# Side-chain replacements in a minibinder against a DUF3000 protein

The target was a DUF3000 domain-containing protein from Micrococcaceae.

Target sequence: MRLRLGNVNREQQQKPVPQAFRRALEELSRAKVRQELRIAEIPAPLRLAPYALALSGEVEQHSRSLHGQYGQEFAKTPLLEEHHSLATGRFVLLYDPASQDLWNGTFRVVTYIRARMEEDMGQDTMLSSVAWSWFEDALRGRQAGYHSAGGTATRVISESFGQMATDETSVDIELRVSWSPATEDLGAHLSAWADMVCTFAGLPPLPEGVEQLPLRRLS

Starting binder sequence: MYLIHVKGTLYRKLPDGGKEELKKVEMTILAEKKSEKEAIAFVLIGEDTEEVQKLEVEPTEIEFEEV

Predicted starting complex, target first:
Amino acid sequence: MRLRLGNVNREQQQKPVPQAFRRALEELSRAKVRQELRIAEIPAPLRLAPYALALSGEVEQHSRSLHGQYGQEFAKTPLLEEHHSLATGRFVLLYDPASQDLWNGTFRVVTYIRARMEEDMGQDTMLSSVAWSWFEDALRGRQAGYHSAGGTATRVISESFGQMATDETSVDIELRVSWSPATEDLGAHLSAWADMVCTFAGLPPLPEGVEQLPLRRLS
Amino acid sequence: MYLIHVKGTLYRKLPDGGKEELKKVEMTILAEKKSEKEAIAFVLIGEDTEEVQKLEVEPTEIEFEEV
Repeated sequence: MRLRLGNVNREQQQKPVPQAFRRALEELSRAKVRQELRIAEIPAPLRLAPYALALSGEVEQHSRSLHGQYGQEFAKTPLLEEHHSLATGRFVLLYDPASQDLWNGTFRVVTYIRARMEEDMGQDTMLSSVAWSWFEDALRGRQAGYHSAGGTATRVISESFGQMATDETSVDIELRVSWSPATEDLGAHLSAWADMVCTFAGLPPLPEGVEQLPLRRLS
Repeated sequence: MYLIHVKGTLYRKLPDGGKEELKKVEMTILAEKKSEKEAIAFVLIGEDTEEVQKLEVEPTEIEFEEV
């Protein structure tokens, strides 16, 4: 997947793209992200800022775990071509020269992560603190300086009933976090967000020597 | 820090310039700054669609509560 220049608001397609935003897109295109996270550019929400880029991300779970669960039959999972996401997310970069007072800067990053939590983790009253620490650690780990952070963690609790309910509760967490970058290397911010999504997906940290691919592929 | 309470209607923009009401939305968000745009961004970013650019939130109520 290759990253294009971000979609501008449709009413502003006639405007030249500001150099600051063009440079930000170039930084994003060079961001290094883990291979487990698939990122795609999606059209940005309208009316949030004169200039925006939106990305979606997904960490997939492979369905082979279903075959190993029972061990006694080689019947294919019901021909599931479906993917099961361990985590999904969105990363939106906003640029607005007129928003200095609101953002303490001209750029804003708005993010979303949804992930399935382990069974009892969702009952933990510290879950919000853990999620926030993962956010802070990810940005620190990429030297992505920031300020004016805010957000909300939402638990989504689902219970199943009936014959197949061996674990009655599943818990997803939705994390919405926004911040103002304090550094010009916006690629580091995207890399940090990618690390967050992978952490929420339950992936271990990368071992030493494992390469990350640039967001933009040169062939 | 603020709690931002948002109520509104989510619409999908149609190719002919009209719009289609999809649902009522309500969300509470903790944020460092008062910002209607950021509250709207948080509503939109969670919608399960690849056509987010066609979505629009028309807020009917936005309240800020300092905490």

All structures and effects on binding were computed, making them plausible estimates rather than measurements.

## I45W

Binder I45, in the helix, became tryptophan. It had no assignable contacts, because the starting design could not be placed reliably on the target. Predicted binding was essentially unchanged. The placement stayed uncertain, and the starting design remained the incumbent.

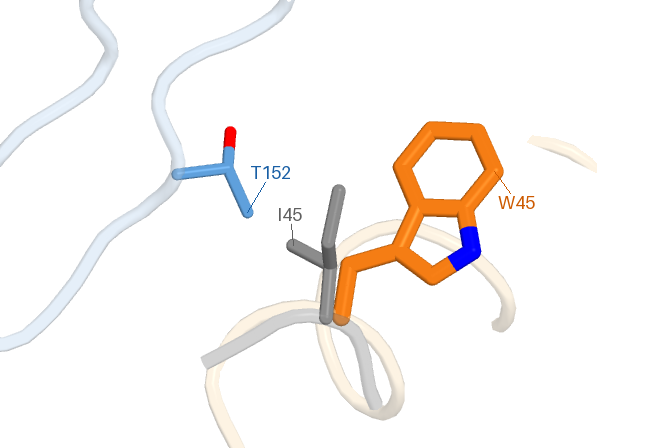
I45W near target T152, with the old binder overlaid on the new pose (old side chain gray, new orange, target residues blue). Dashes in these pictures mark polar contacts in a single prediction; the description keeps to bonds found in a majority of the models.

## I29T and I40E

Two binder isoleucines without defined partners, I29 in the second strand and I40 in the helix, became polar residues. The pair was expected neither to help nor to hurt. No reliable binding mode emerged, and neither was kept.

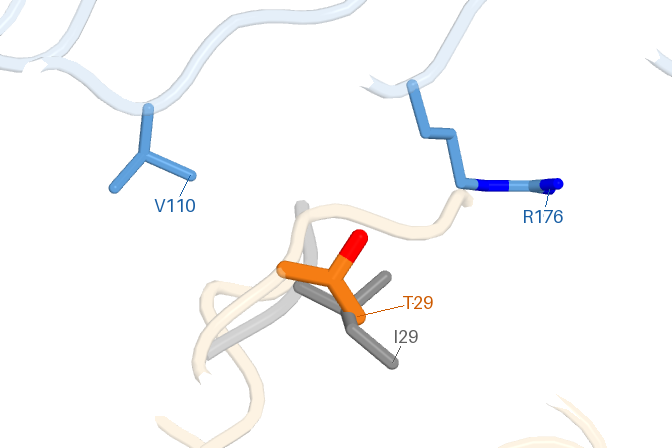
I29T near target V110 and R176, with the old binder overlaid on the new pose.

## L44M and E47Q

The binder's helical L44 became methionine and loop residue E47 became glutamine; neither had established contacts. The modelled interaction stayed about as strong. The variant's position was still unresolved, and the incumbent stood.

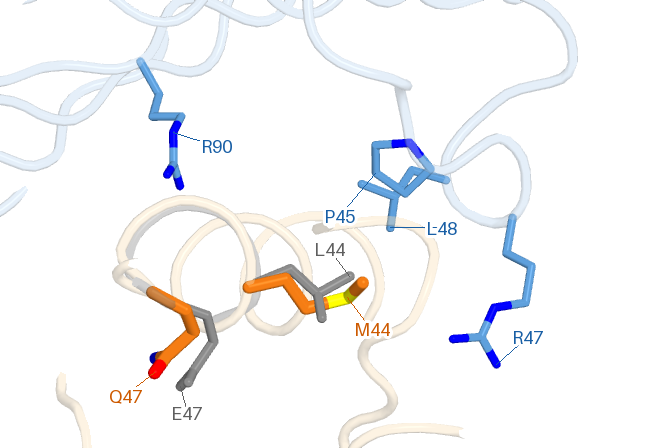
L44M and E47Q with target P45, R47, L48 and R90.

## I29S

Serine replaced binder I29, whose partners were still unknown. This made no appreciable difference to predicted binding. The small polar side chain left the docking unsettled and was dropped.

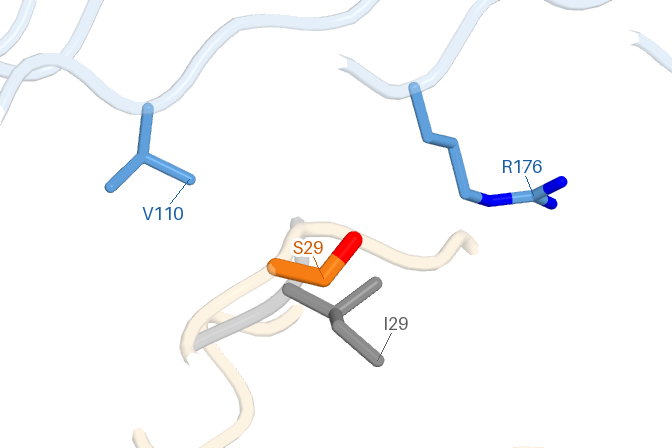
I29S near target V110 and R176, with the old binder overlaid on the new pose.

## I29E and L30F

Binder I29 and L30, strand neighbours without defined contacts, became glutamate and phenylalanine. The variant was a poorer predicted binder and was discarded. With neither design reliably placed, contacts could not explain why.

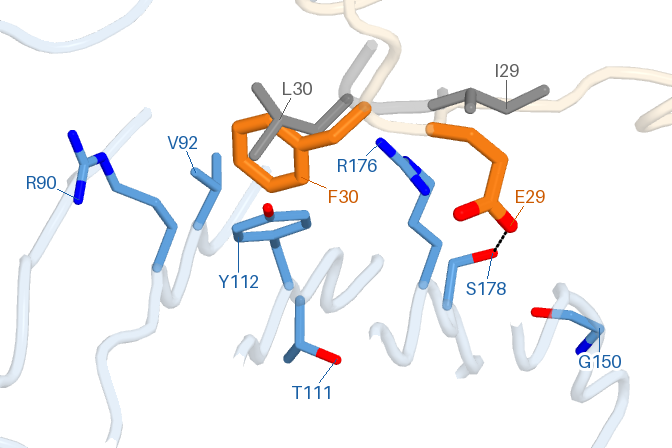
I29E and L30F near target R90, Y112 and R176, with the old binder overlaid on the new pose.

## K13E and K24P

Binder lysines K13 and K24, in the first and second strands and without assigned partners, became glutamate and proline. Together they were predicted to boost binding, and the variant became the incumbent. It docked in a defined way, with E13 forming a salt bridge to target R47 and P24 making no persistent contact. Less positive charge may have suited this arginine-rich surface, but neither replacement was tested alone.

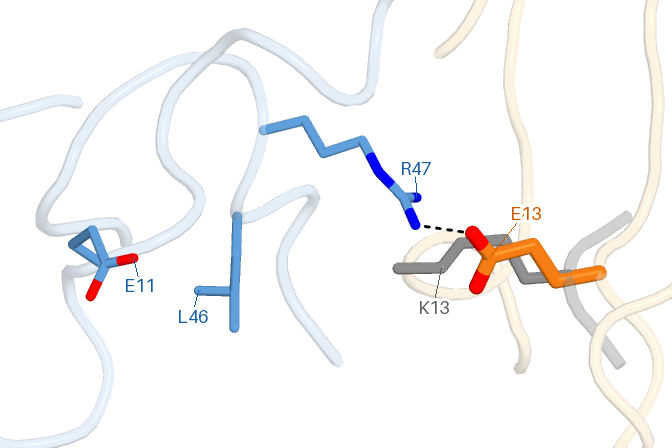
K13E with target E11, L46 and R47.

## G46S

Serine replaced G46 of the binder helix, which had only grazed target R90, Y112 and R176. The modelled interaction became much stronger, and S46 was carried forward. It rested against target Y112 and hydrogen-bonded to R176, suggesting that a small hydroxyl-bearing side chain filled room left by glycine. Elsewhere, binder K33 and E50 gained contacts with target L102 and I42, respectively, while binder F42 and I45 lost some of theirs.

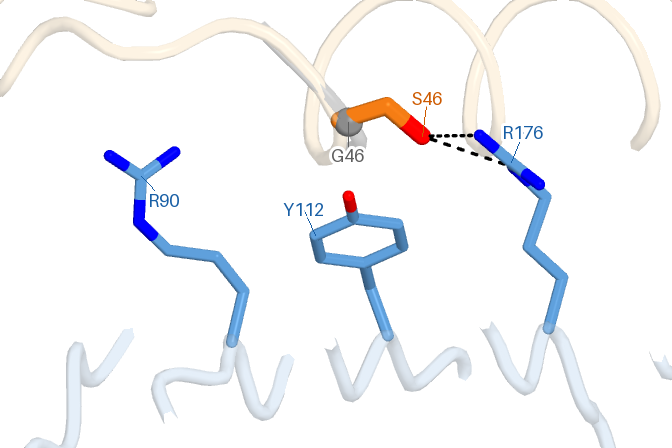
G46S with target R90, Y112 and R176.

## I45V

Binder I45 was shortened to valine. It had nestled among target R90, V110, T111 and Y112, its backbone hydrogen-bonded to R90. The replacement was expected to reduce affinity sharply and was rejected. Valine retained target V110 and Y112 and reached V92, but lost R90 and T111. Isoleucine's extra carbon probably helped fill this site.

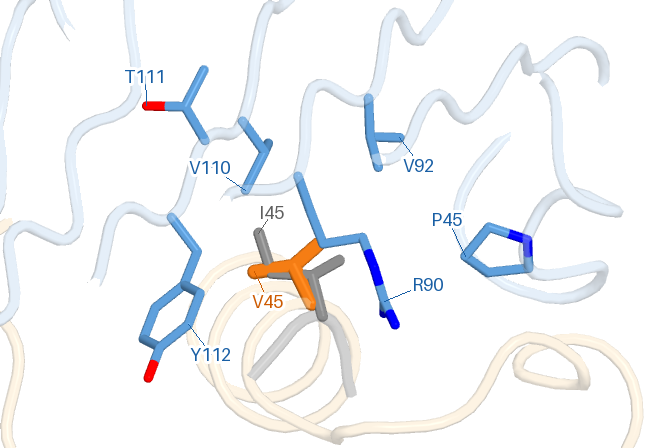
I45V with target R90, V92, V110, T111 and Y112.

## S46P and E50K

Proline replaced binder S46, the partner of target Y112 and R176, and lysine replaced binder loop residue E50, which lay against target I42. Predicted binding diminished greatly, so the incumbent stood. The variant no longer docked reliably. Proline removed the hydroxyl and may have distorted the helix, while lysine reversed an interface charge; either could have been responsible.

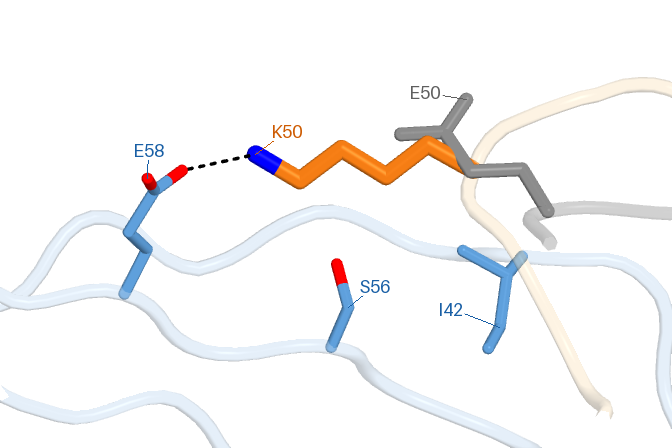
E50K with target I42, S56 and E58.

## K33S and Q53R

In the binder's loops, K33 became serine and Q53 became arginine. K33 had contacted target L102 and hydrogen-bonded to the D101 backbone, while Q53 had touched target P43. The variant was a better predicted binder and became the incumbent.

Binder R53 lay along target P43 and L46 and hydrogen-bonded to the A44 backbone, whereas S33 only brushed the target. Binder M1, K37 and E38 gained packing, although some polar contacts elsewhere disappeared. Arginine's reach plausibly contributed, but its effect was not isolated.

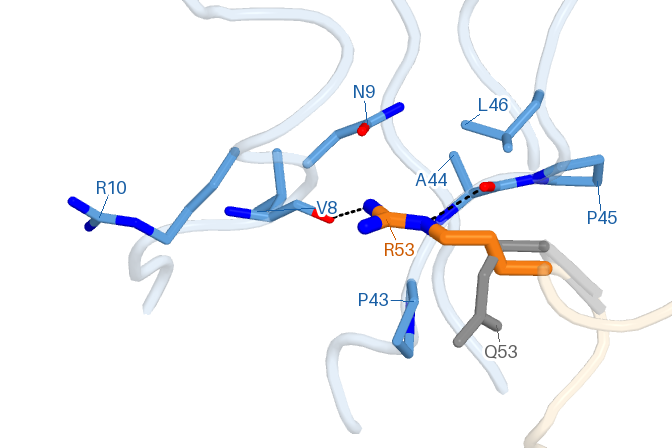
Q53R with target P43, A44, P45 and L46.

## E38D and I45V

Binder helix residues E38 and I45 were each shortened by one carbon. E38 had lain against target R108 and V110, with a salt bridge to R108 and a hydrogen bond to S178; I45 had contacted target R90 and V110 through Y112. The pair was expected to hurt considerably and was dropped. D38 kept both polar bonds but lost its packing, and V45 held only target Y112 and a backbone hydrogen bond to R90. As with I45V alone, poorer filling was a likely cause.

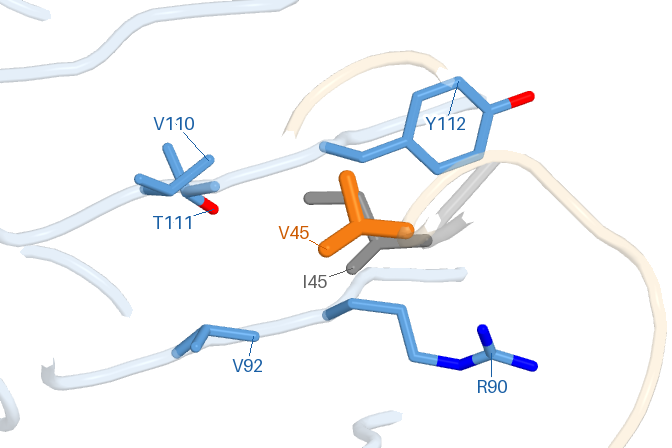
I45V beside target R90, V110, T111 and Y112.

## L55Y

Tyrosine replaced L55, in the binder's third strand, which had no lasting target contact. The modelled interaction weakened, and leucine was retained. Y55 did not engage the target either. Binder E50 lost target I42 and S56 amid other shifts, so the effect may have been indirect.

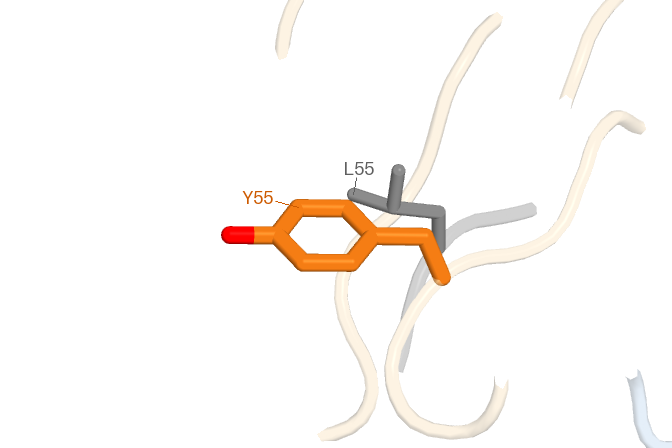
L55Y, with no target residue near enough to draw.

## T28S and E38D

Binder T28, a second-strand residue skimming target T152, became serine, while binder E38, the partner of target R108, V110 and S178, became aspartate. The combination was predicted to diminish binding and was not kept. S28 skimmed the same residue, and D38 again preserved the polar bonds without the packing. That suggested a role for glutamate's length beyond its charge.

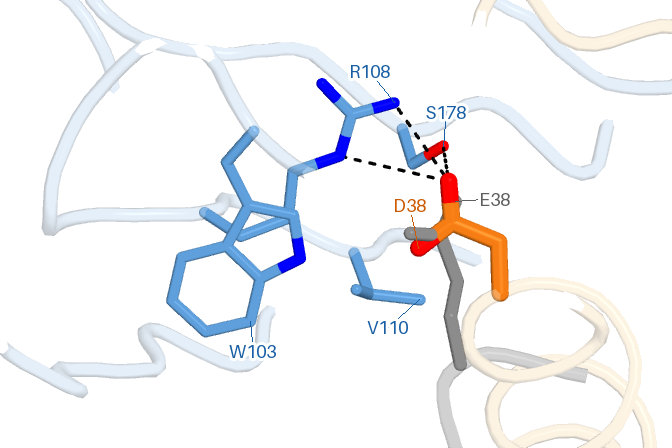
E38D with target W103, R108, V110 and S178.

## S33A

Alanine replaced binder loop residue S33, which had lightly touched target L102, W103 and R108. Expected affinity hardly moved, and serine stayed. A33 settled against target L102 while binder E38 lost packing with target R108, perhaps offsetting the gain.

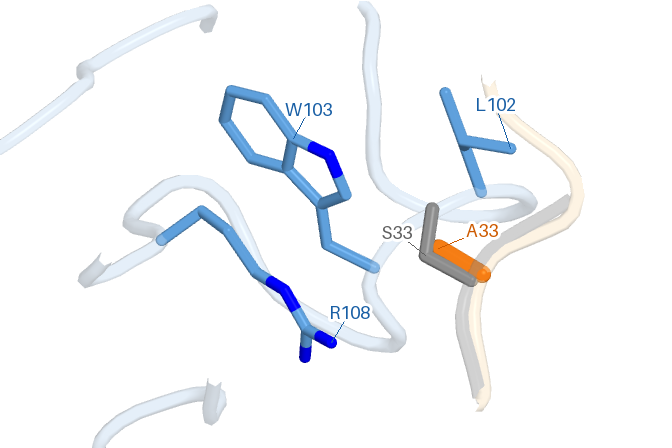
S33A with target L102, W103 and R108.

## A31I and L44F

Binder A31, in the second strand and marginally touching target G150 and S178, became isoleucine. Binder L44, which leaned from the helix onto target P45, became phenylalanine. This was a far poorer predicted binder and was rejected. I31 only grazed target S178, while F44 spread over target A44, P45, A54 and V92. Binder M1, M27 and E38 lost packing, so added bulk at either position may have shifted the binder.

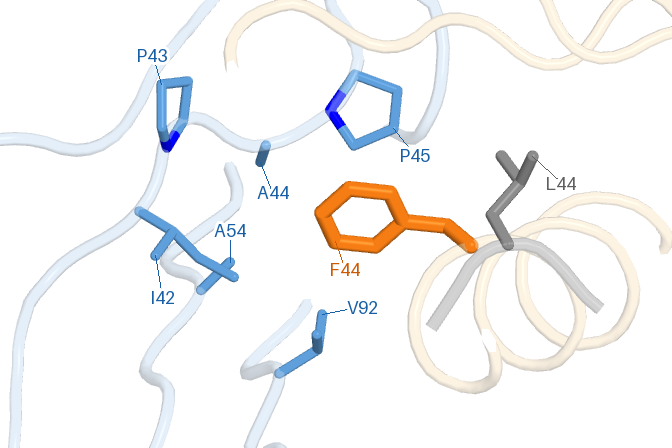
L44F with target A44, P45, A54 and V92.

## E56I

Isoleucine replaced E56, in the binder's third strand, which made only glancing contact with target R47. It was expected to reduce affinity substantially, and glutamate was kept. I56 remained just as peripheral, so direct contacts explained little. Losing a negative charge near the arginine may have mattered, as may the lost hydrogen bond between binder E50 and target S56.

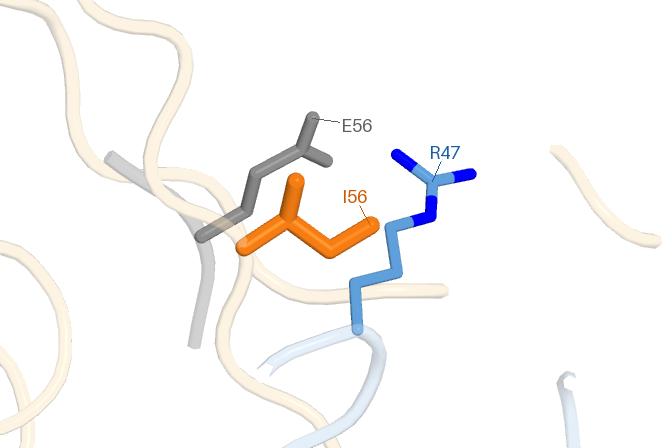
E56I with target R47.

## T28S

Binder T28, at the fringe of target T152, was changed to serine on its own. Predicted binding was about the same, and the incumbent stood. The contacts were unchanged too, pointing to E38D as the likely liability in the earlier pairing.

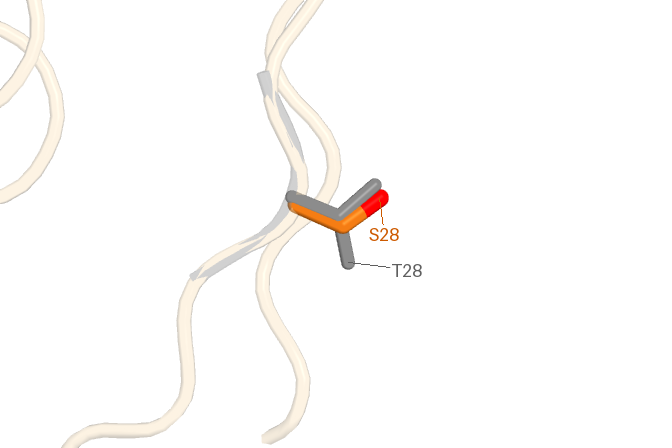
T28S, with no target residue near enough to draw.

## I45Y and E50F

Aromatic residues replaced binder I45, seated among target R90, V110, T111 and Y112, and binder E50, which touched target I42 and hydrogen-bonded to S56. The modelled interaction became far weaker, and both were discarded. The binder adopted a different pose, with Y45 scarcely reaching target T152 and F50 lacking a stable partner. One or both rings probably did not fit the previous arrangement.

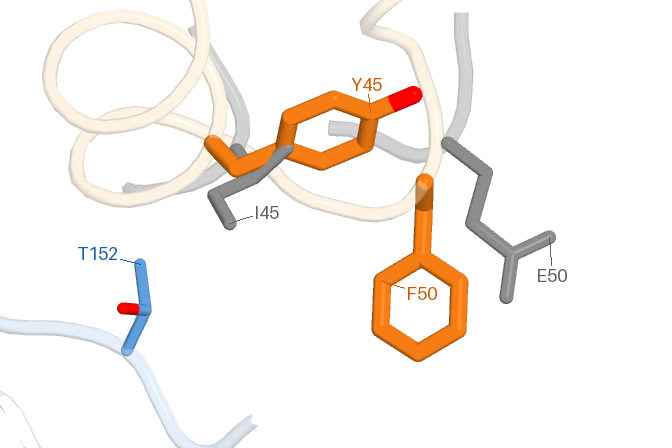
I45Y and E50F with target T152, the old binder overlaid on the new pose.

## The design carrying K13E, K24P, K33S, G46S and Q53R

The last incumbent was the best design overall, a far better predicted binder than the start, with a confidently modelled interface.

Final sequence: MYLIHVKGTLYRELPDGGKEELKPVEMTILAESKSEKEAIAFVLISEDTEEVRKLEVEPTEIEFEEV

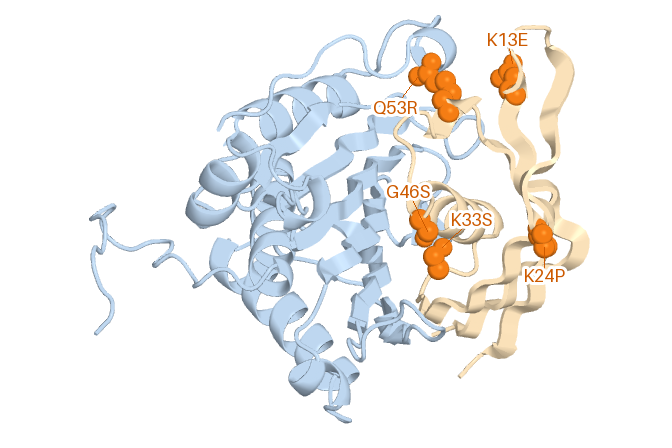
The final complex, with the target pale blue, the binder pale orange and side chains differing from the start as orange spheres.

The predictions favored an interface centred on the binder helix, with closely matched side-chain sizes. Isoleucine at 45 fitted against target R90 and V110 through Y112, serine at 46 met target Y112 and R176, and glutamate at 38 combined packing with polar bonds to target R108 and S178. Binder F42, never varied, covered target V110 and R176 through S178.

Around this core, the favored design used E50 against target I42 and S56, and a long hydrogen-bond donor, R53, along the target's P43 to L46 loop. Acidic residues near target R47 also appeared useful, most clearly at binder position 56. Binder positions 28 and 33 tolerated exchanges between small residues.

The predictions disfavored shortening binder I45 or, probably, E38, and placing tyrosine at 55 or isoleucine at 56. On the weaker evidence of paired replacements, they also argued against proline at 46, lysine at 50, and added bulk at 31, 44, 45 or 50.